Mutating a minibinder against a polyhydroxyalkanoic acid system protein

The target, a polyhydroxyalkanoic acid system protein from Bradymonadales, or possibly one domain of it: MSDISIKRPHGMNTEEAKAKVHGIVADIEGEFPSLVNNISWNDDKSHAKVKGKGFTGQFQVTDSDVMIDIDLSLFARPFKGKVEERIVSRMSEYFG

The starting binder, 79 residues long: NNNNGAAILILIFFEAIYIIVMAANILEALLKKAEEEEEEEEEEEEEEEEELEEKVEEMIDLIDREADRIFRRFVRKYV

Here is the predicted structure of the unmutated complex.
């Protein structure tokens, strides 16, 4: 079970959702090339595994939903509360 | 326009990752410093620990502010 797991409907054509997500991820990788250690995409770019210092994570675009999962390493667990608070705040702000 | 949910969730994902990575970098730096600073009198260790906690809190606040700035910039671009 992931430490943080969120699933939301995207309300889009699936290929449009995948393209938008891929574009954002590419932009982030370009601006922050050392932020994560590895992003590993599946063949149709609907799913990515992300590894970095203190965490492993993944995100997925299905026909109906976008979902994210984050697992904190033991080293990073003291920050779980801070991370959860920020996520809850963002979810409230944008999804209400 | 209701097709922003995927963009927002991915941005939330990377904001969280930014906070985790930057906080982990702080912890790594602190552990290296602790390994270099060896046994001192108990009272001195207590004062040093207190100062360290205050610095960590300040650094977390800075990380939190920077994460917010980055997140909102990307929201303006994609949302």
């Amino acid at each position: 079970m992931s430490d943080i797991s969120i699933k939301r409907p995207h309300g889009m054509n699936t290929e449009e959702a995948k393209a938008k997500v891929h574009g954002i991820v590419a932009d982030i990788e370009g601006e922050f090339p050392s932020l994560v250690n590895n992003i590993s995409w599946n063949d149709d770019k609907s799913h990515a595994k992300v590894k970095g210092k203190g965490f492993t994570g993944q995100f997925q675009v299905t026909d109906s939903d976008v979902m994210i999962d984050i697992d904190l390493s033991l080293f990073a667990r003291p920050f779980k509360g801070k991370v959860e608070e920020r996520i809850v705040s963002r979810m409230s702000e944008y999804f209400g | 326009n209701n097709n922003n949910g995927a963009a927002i969730l991915i941005l939330i994902f990377f904001e969280a990752i930014y906070i985790i990575v930057m906080a982990a970098n702080i912890l790594e730096a602190l552990l290296k410093k602790a390994e270099e600073e060896e046994e001192e009198e108990e009272e001195e260790e207590e004062e040093e620990e207190e100062e360290l906690e205050e610095k960590v809190e300040e650094m977390i606040d800075l990380i939190d502010r920077e994460a917010d700035r980055i997140f909102r910039r990307f929201v303006r671009k994609y949302v």

The site is a largely hydrophobic surface formed by the target's strands and helices, with charged residues such as K53, R86 and R90 alongside. The binder's first helix lays nonpolar side chains against it, and its second helix adds aromatic contacts and salt bridges. All structures and binding outcomes here are predictions, with no measurements behind them. Each candidate is made from and compared with the baseline, the best design so far.

The first candidate, F14L with L31K, yields a binder predicted to grip the target about as firmly as the starting design. Binder F14 touches target V25, I28 and F59, whereas the smaller leucine keeps only I28. Lysine at 31 gives up the contact with target F75. Those lost contacts appear dispensable, but with no gain the baseline stays.

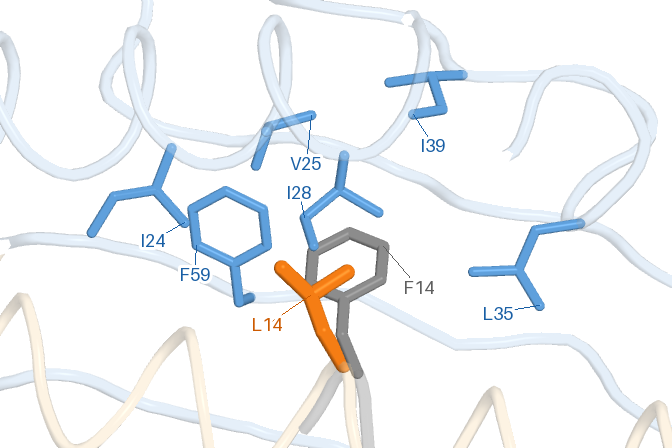
Binder F14L, with the old side chain gray, the new one orange and target residues including V25, I28 and F59 blue. The close-ups each come from a single predicted structure, whose polar contacts are dashed; the text follows the consensus of the predictions, so the two can differ.

N3S with R73P produces looser predicted binding than the baseline. Binder position 3 only grazes the target with either side chain. Proline at 73 removes a salt bridge to target E31, and binder F71 loses its hold on target R90 and Y94. Proline cannot donate the backbone hydrogen bond a helix needs, so a disturbed second helix is a plausible cause.

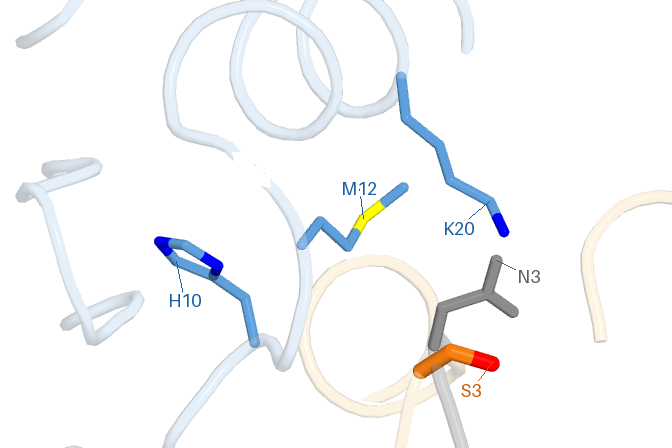
Binder N3S beside target H10, M12 and K20.

For E53T with I60M, the predicted strength of binding grows. Binder position 53 has no steady target contact before or after, while position 60 shifts from target F79 to K82. Flexible, unbranched methionine may fit well along the lysine's hydrocarbon stem, though removing a charge from the binder's very acidic stretch could also help. Both mutations enter the baseline.

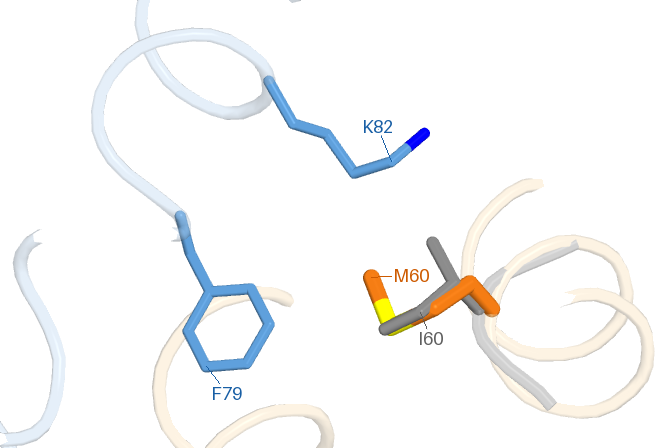
Binder I60M beside target F79 and K82.

I8T with A24V gives a binder expected to hold about as firmly as this new baseline. Threonine, branched like isoleucine, still lies against target Y94 and F95. Valine keeps alanine's contacts with target K53 and F75 and also reaches A76. The added contact brings no clear gain in this pairing, and the candidate is set aside.

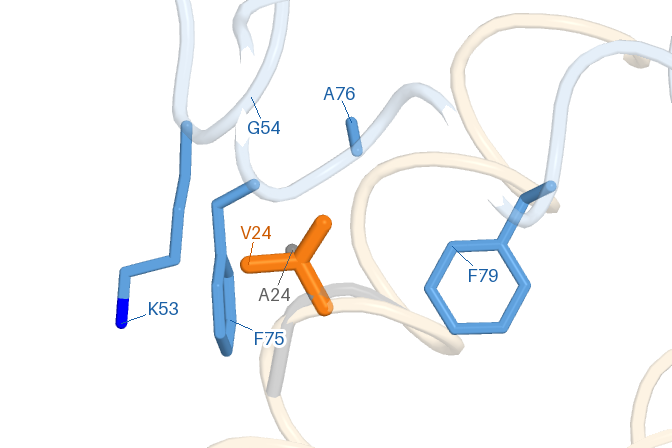
Binder A24V beside target K53, F75 and A76.

E66P, D68E and F74Y together produce looser binding in the prediction. Glutamate at 68 keeps the charge but loses the salt bridge to target R90. Tyrosine at 74 gains a hydrogen bond to target E31 and loses contact with target F32. Position 66 has no steady target contact, but proline there may strain the second helix. Any of the three could contribute.

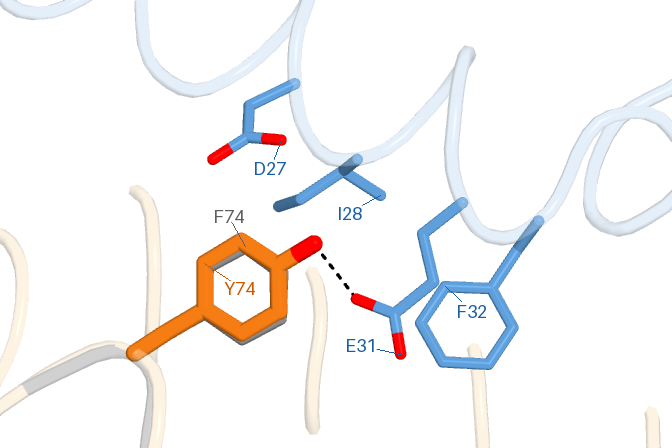
Binder F74Y beside target D27, I28, E31 and F32.

For N3T, A6Y and F14V, predicted binding strength shrinks sharply. The binder's small A6 rests on target V66, whereas tyrosine reaches a different patch that includes target M12, A17 and V21. Valine at 14 keeps only target I28, and threonine at 3 loses a hydrogen bond to the backbone of target H10. Leucine at 14 shed the same contacts harmlessly, so suspicion falls more on tyrosine's bulk or valine's poorer fit in a helix.

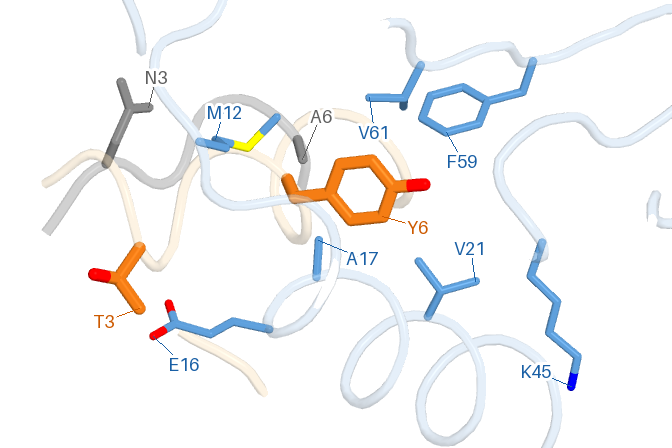
Binder A6Y and N3T with target residues including M12, E16, A17 and V21.

I12D, I20L and E28M yield a binder predicted to grip far less firmly. Aspartate at 12 still meets target I87 and R90, but placing a charge against isoleucine is probably costly. Leucine at 20 trades target G54 and F55 for A76 and F79, and methionine at 28 exchanges a salt bridge to target K53 for contact with F75. Their separate costs are unknown.

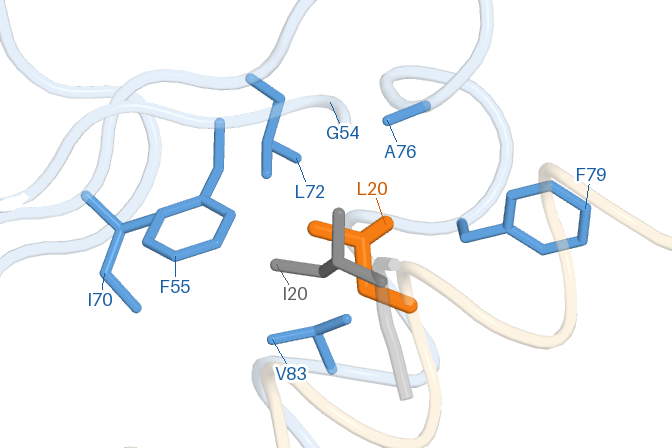
Binder I20L with target residues including F55, L72, F79 and V83.

E40A, F74Y and V75A produce roughly equivalent predicted binding, leaving the baseline unchanged. Binder position 40 sits in a loop with no steady target contact. Tyrosine at 74 loses target F32 but hydrogen bonds to target E31 and the backbone of D27, while alanine at 75 scarcely reaches target Y94. Tyrosine thus seems tolerable, which points to E66P or D68E in the earlier candidate that carried it.

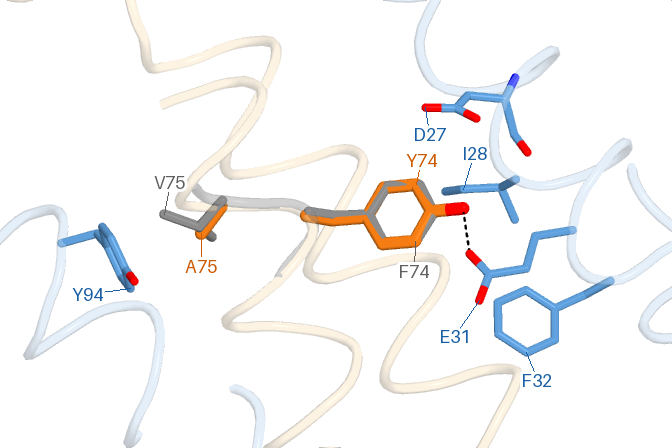
Binder F74Y and V75A with target D27, I28, E31, F32 and Y94.

For N4V, F71Y and R72Q, the computed strength of binding falls. Valine at 4 loses a hydrogen bond to target K20, while tyrosine at 71 preserves the ring's contacts with target R90 and Y94. Glutamine at 72 relieves a repulsion from target R90 but forfeits the salt bridge to target E93. The lost polar contacts may outweigh that relief.

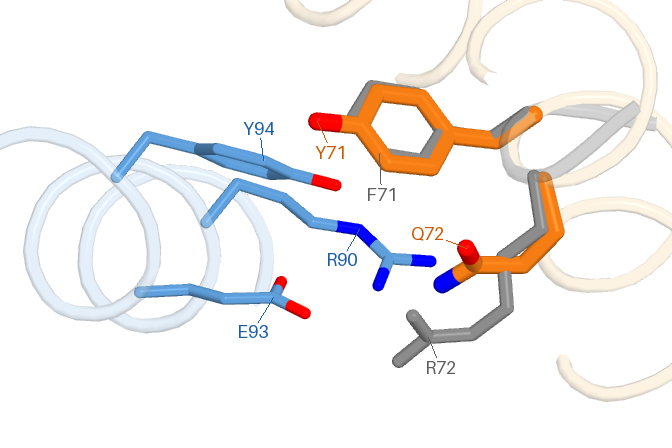
Binder F71Y and R72Q beside target R90, E93 and Y94.

N25S with E49R gives a binder expected to hold less firmly. Binder N25 hydrogen bonds to target K53, whereas the shorter serine merely touches it. Position 49 has no steady target contact in either form. The missing bond is one possible cause, though the charge reversal could act indirectly.

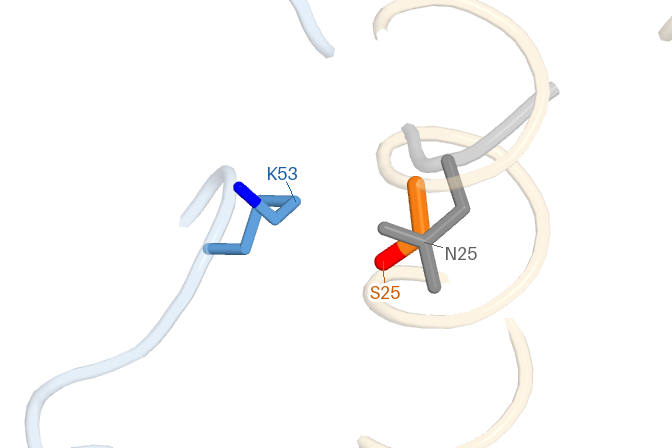
Binder N25S beside target K53.

F13Y with F71K produces much looser predicted binding. Binder F13 nestles against the target's strands, among V50, G57, Q58, F59, I68 and I70. Tyrosine gains hydrogen bonds to the backbone of target Q58 and D69 but loses V50 and G57, suggesting that its hydroxyl displaces the ring. Lysine at 71 pairs with target E93, yet replaces an aromatic ring with a positive charge near target R90. New polar bonds need not repay disturbed packing.

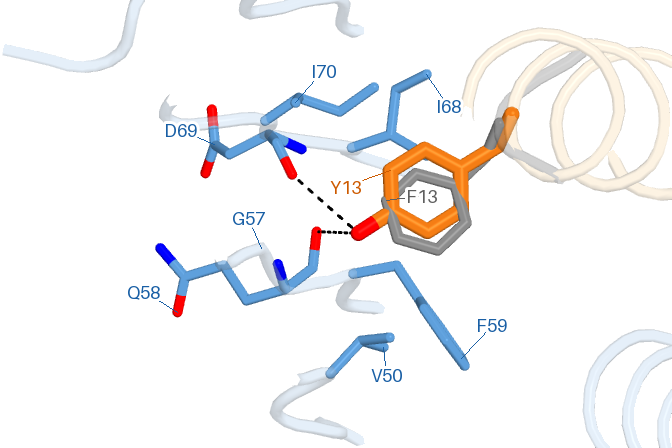
Binder F13Y with target residues including V50, Q58, F59 and D69.

For F14P with E28G, predicted binding strength drops steeply. The binder can no longer be placed on the target with confidence, so there are no new contacts to interpret. Proline and glycine both tend to destabilize helices, and here they probably undermine the first helix, besides removing the partners of target V25, I28, F59 and K53.

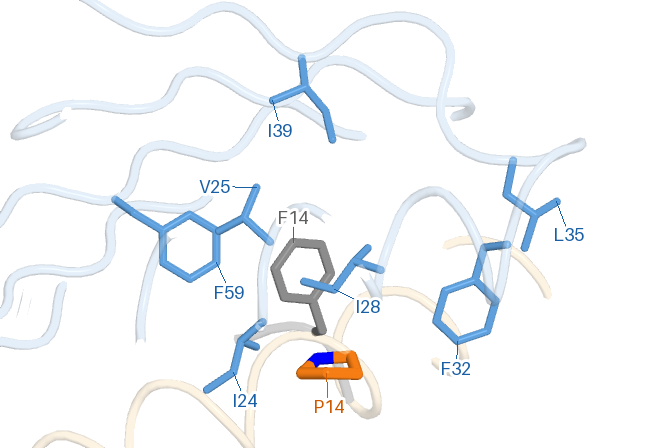
Binder F14P with target residues including V25, I28 and F59.

I20V with A23M yields a binder modelled to grip about as firmly as the baseline, which stays. The shorter valine lets go of target V83 but retains G54, F55 and L72. Methionine at 23 keeps target F79 and extends to K82. A small loss and a small gain may cancel, or neither may matter much.

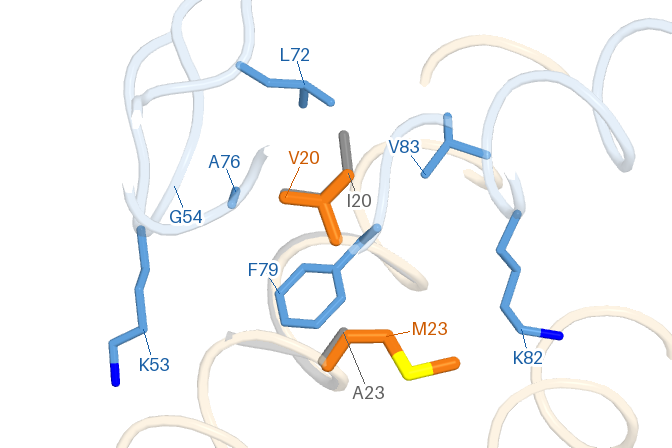
Binder I20V and A23M with target residues including L72, F79, K82 and V83.

N1T, V21L and R72L produce looser computed binding. Binder position 1 makes no steady target contact, and leucine at 21 keeps target L35 while swapping F55 for K53. Leucine at 72 cannot form the salt bridge to target E93. Both candidates that replace binder R72 fare worse, hinting that this bridge matters, although neither isolates it.

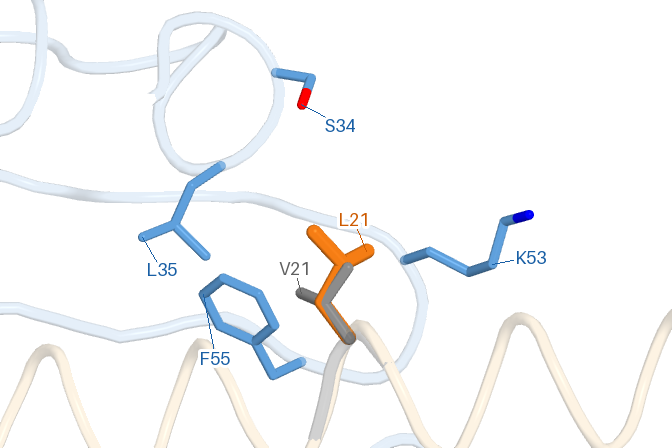
Binder V21L beside target S34, L35, K53 and F55.

For L31I with M60L, the predicted strength of binding persists. Isoleucine at 31 still touches target F75, and leucine at 60 still lies along target K82. These positions seem to accept similar nonpolar side chains, so methionine's sulfur is probably not essential. Neither mutation is carried forward.

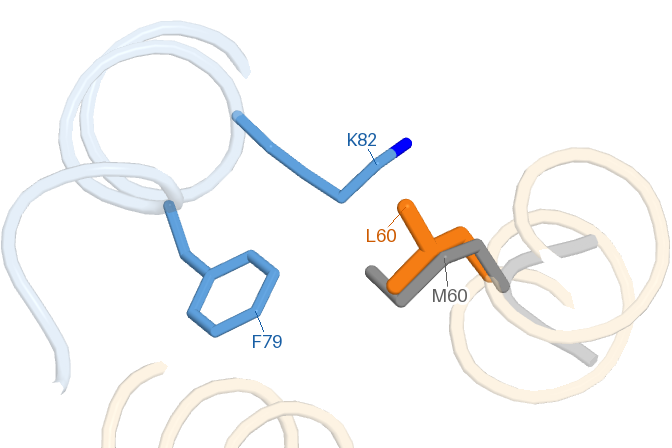
Binder M60L beside target F79 and K82.

E48L, D68E and F74Y give a binder predicted to hold less firmly. Position 48 has no steady target contact, and tyrosine at 74 makes the same contacts as when it was tolerated. Glutamate at 68 again loses the salt bridge to target R90, and binder E15 loses its own to target R86. D68E is the likeliest cause, as one extra methylene may put the charge out of position.

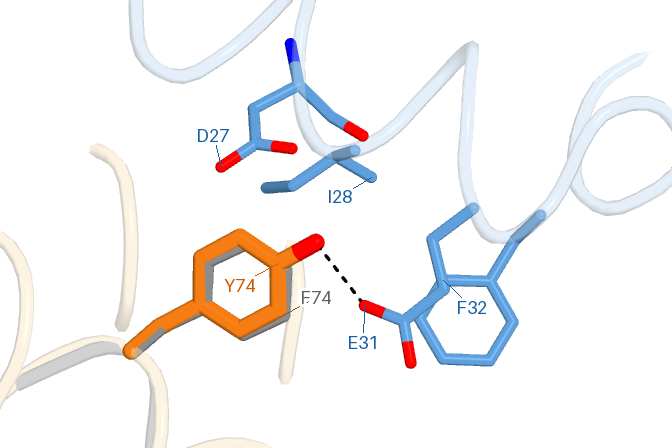
Binder F74Y with target D27, I28, E31 and F32.

A24V, E57L and D64L produce tighter predicted binding. Valine at 24 again adds target A76. Leucine at 57 settles against target F79, where glutamate had no steady contact. Leucine at 64 gives up salt bridges to target K82 and R86, but lies against R86 and keeps the backbone hydrogen bond to it. Binder I19, E49 and T53 also gain contacts with target V83, F75 and P78, respectively.

Since A24V brought no gain alongside I8T, the leucines may be what helps, by closing the second helix over this hydrophobic patch, but neither is tested alone. All three mutations enter the baseline.

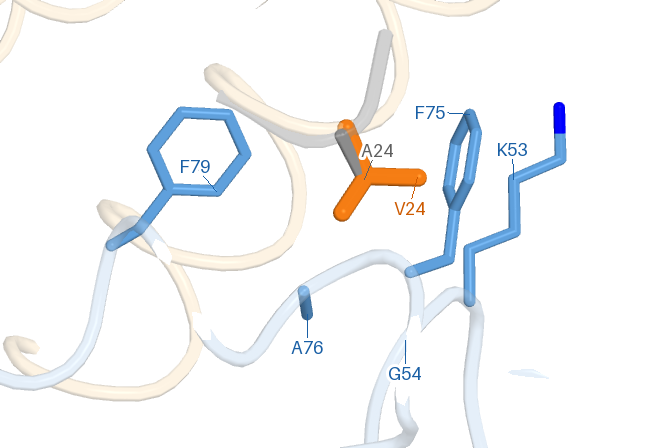
Binder A24V with target K53, G54, F75, A76 and F79.

For E15D, T53K and D68K, predicted binding strength shrinks greatly. Binder E15 forms salt bridges with target R86 and R90, whereas the shorter aspartate reaches only R86. Lysine at 68 removes the other bridge to target R90 and brings a like charge toward it. Lysine at 53 loses target P78 and F79. Stripping target R90 of both acidic partners probably contributes to the drop.

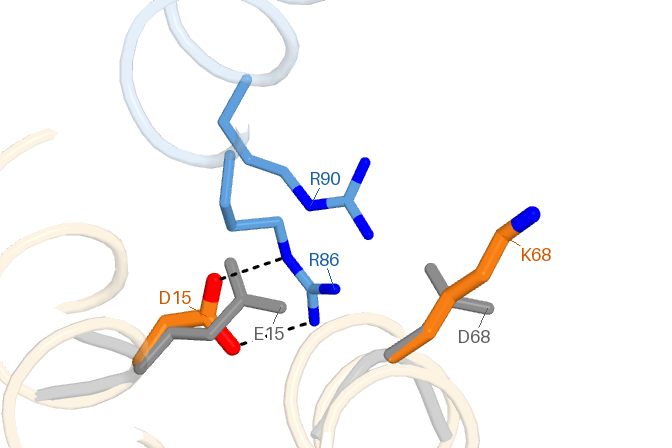
Binder E15D and D68K beside target R86 and R90.

I8T with R65E yields a binder expected to grip about as firmly as the baseline. Threonine at 8 once more keeps target Y94 and F95, and position 65 has no steady target contact with either charge. Both positions appear tolerant of these mutations, and neither is kept.

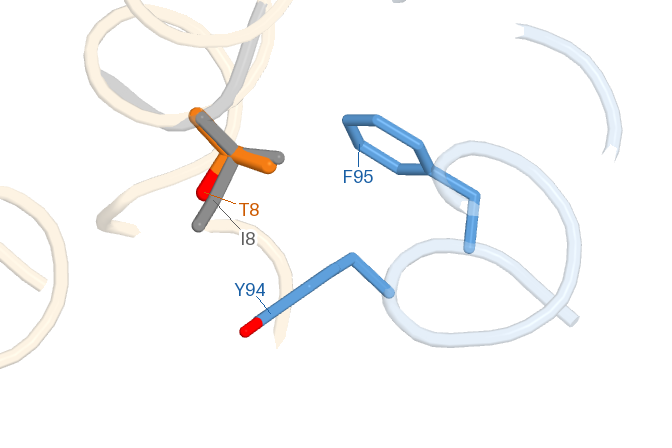
Binder I8T beside target Y94 and F95.

The best design overall carries A24V, E53T, E57L, I60M and D64L, and is predicted to bind more tightly than the start, with a confidently modelled interface.

Its sequence: NNNNGAAILILIFFEAIYIIVMAVNILEALLKKAEEEEEEEEEEEEEEEEELTEKVLEMMDLILREADRIFRRFVRKYV

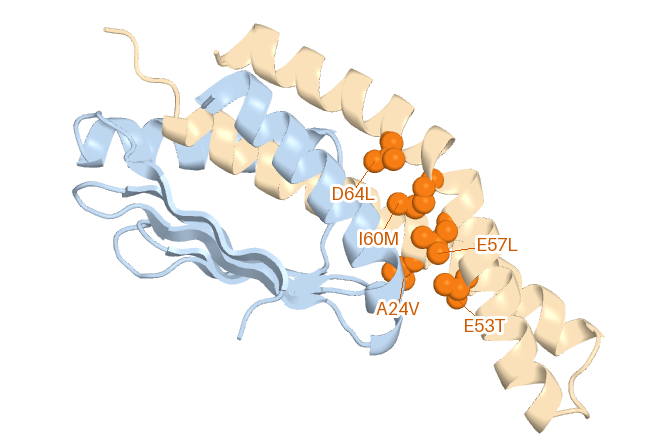
The whole final complex, with the target pale blue, the binder pale orange and side chains that differ from the start as orange spheres.

Against this target, the predictions favor an unbroken first helix whose nonpolar face, including binder L9, I12, F13, I17 and I20, covers the hydrophobic site. They favor keeping position 6 small, position 12 uncharged and phenylalanine at 13. On the second helix, aromatic rings at binder 71 and 74 cover the regions around target Y94 and I28. Both gains involve a less acidic surface facing target P78, F79, K82 and R86, ending with threonine at binder 53 and nonpolar side chains at 57, 60 and 64.

Around that core, the predictions favor polar partners of matching charge and reach: binder E15 for target R86 and R90, binder D68 for target R90, binder R72 for target E93, and binder N25 for target K53. Binder positions 8 and 31 allow more latitude. Because the mutations come in groups, each preference is an inference, but the pattern argues against proline in either helix, charge or added bulk at the snug hydrophobic positions, lysine near target R90, and changing the length of the acids that pair with that arginine.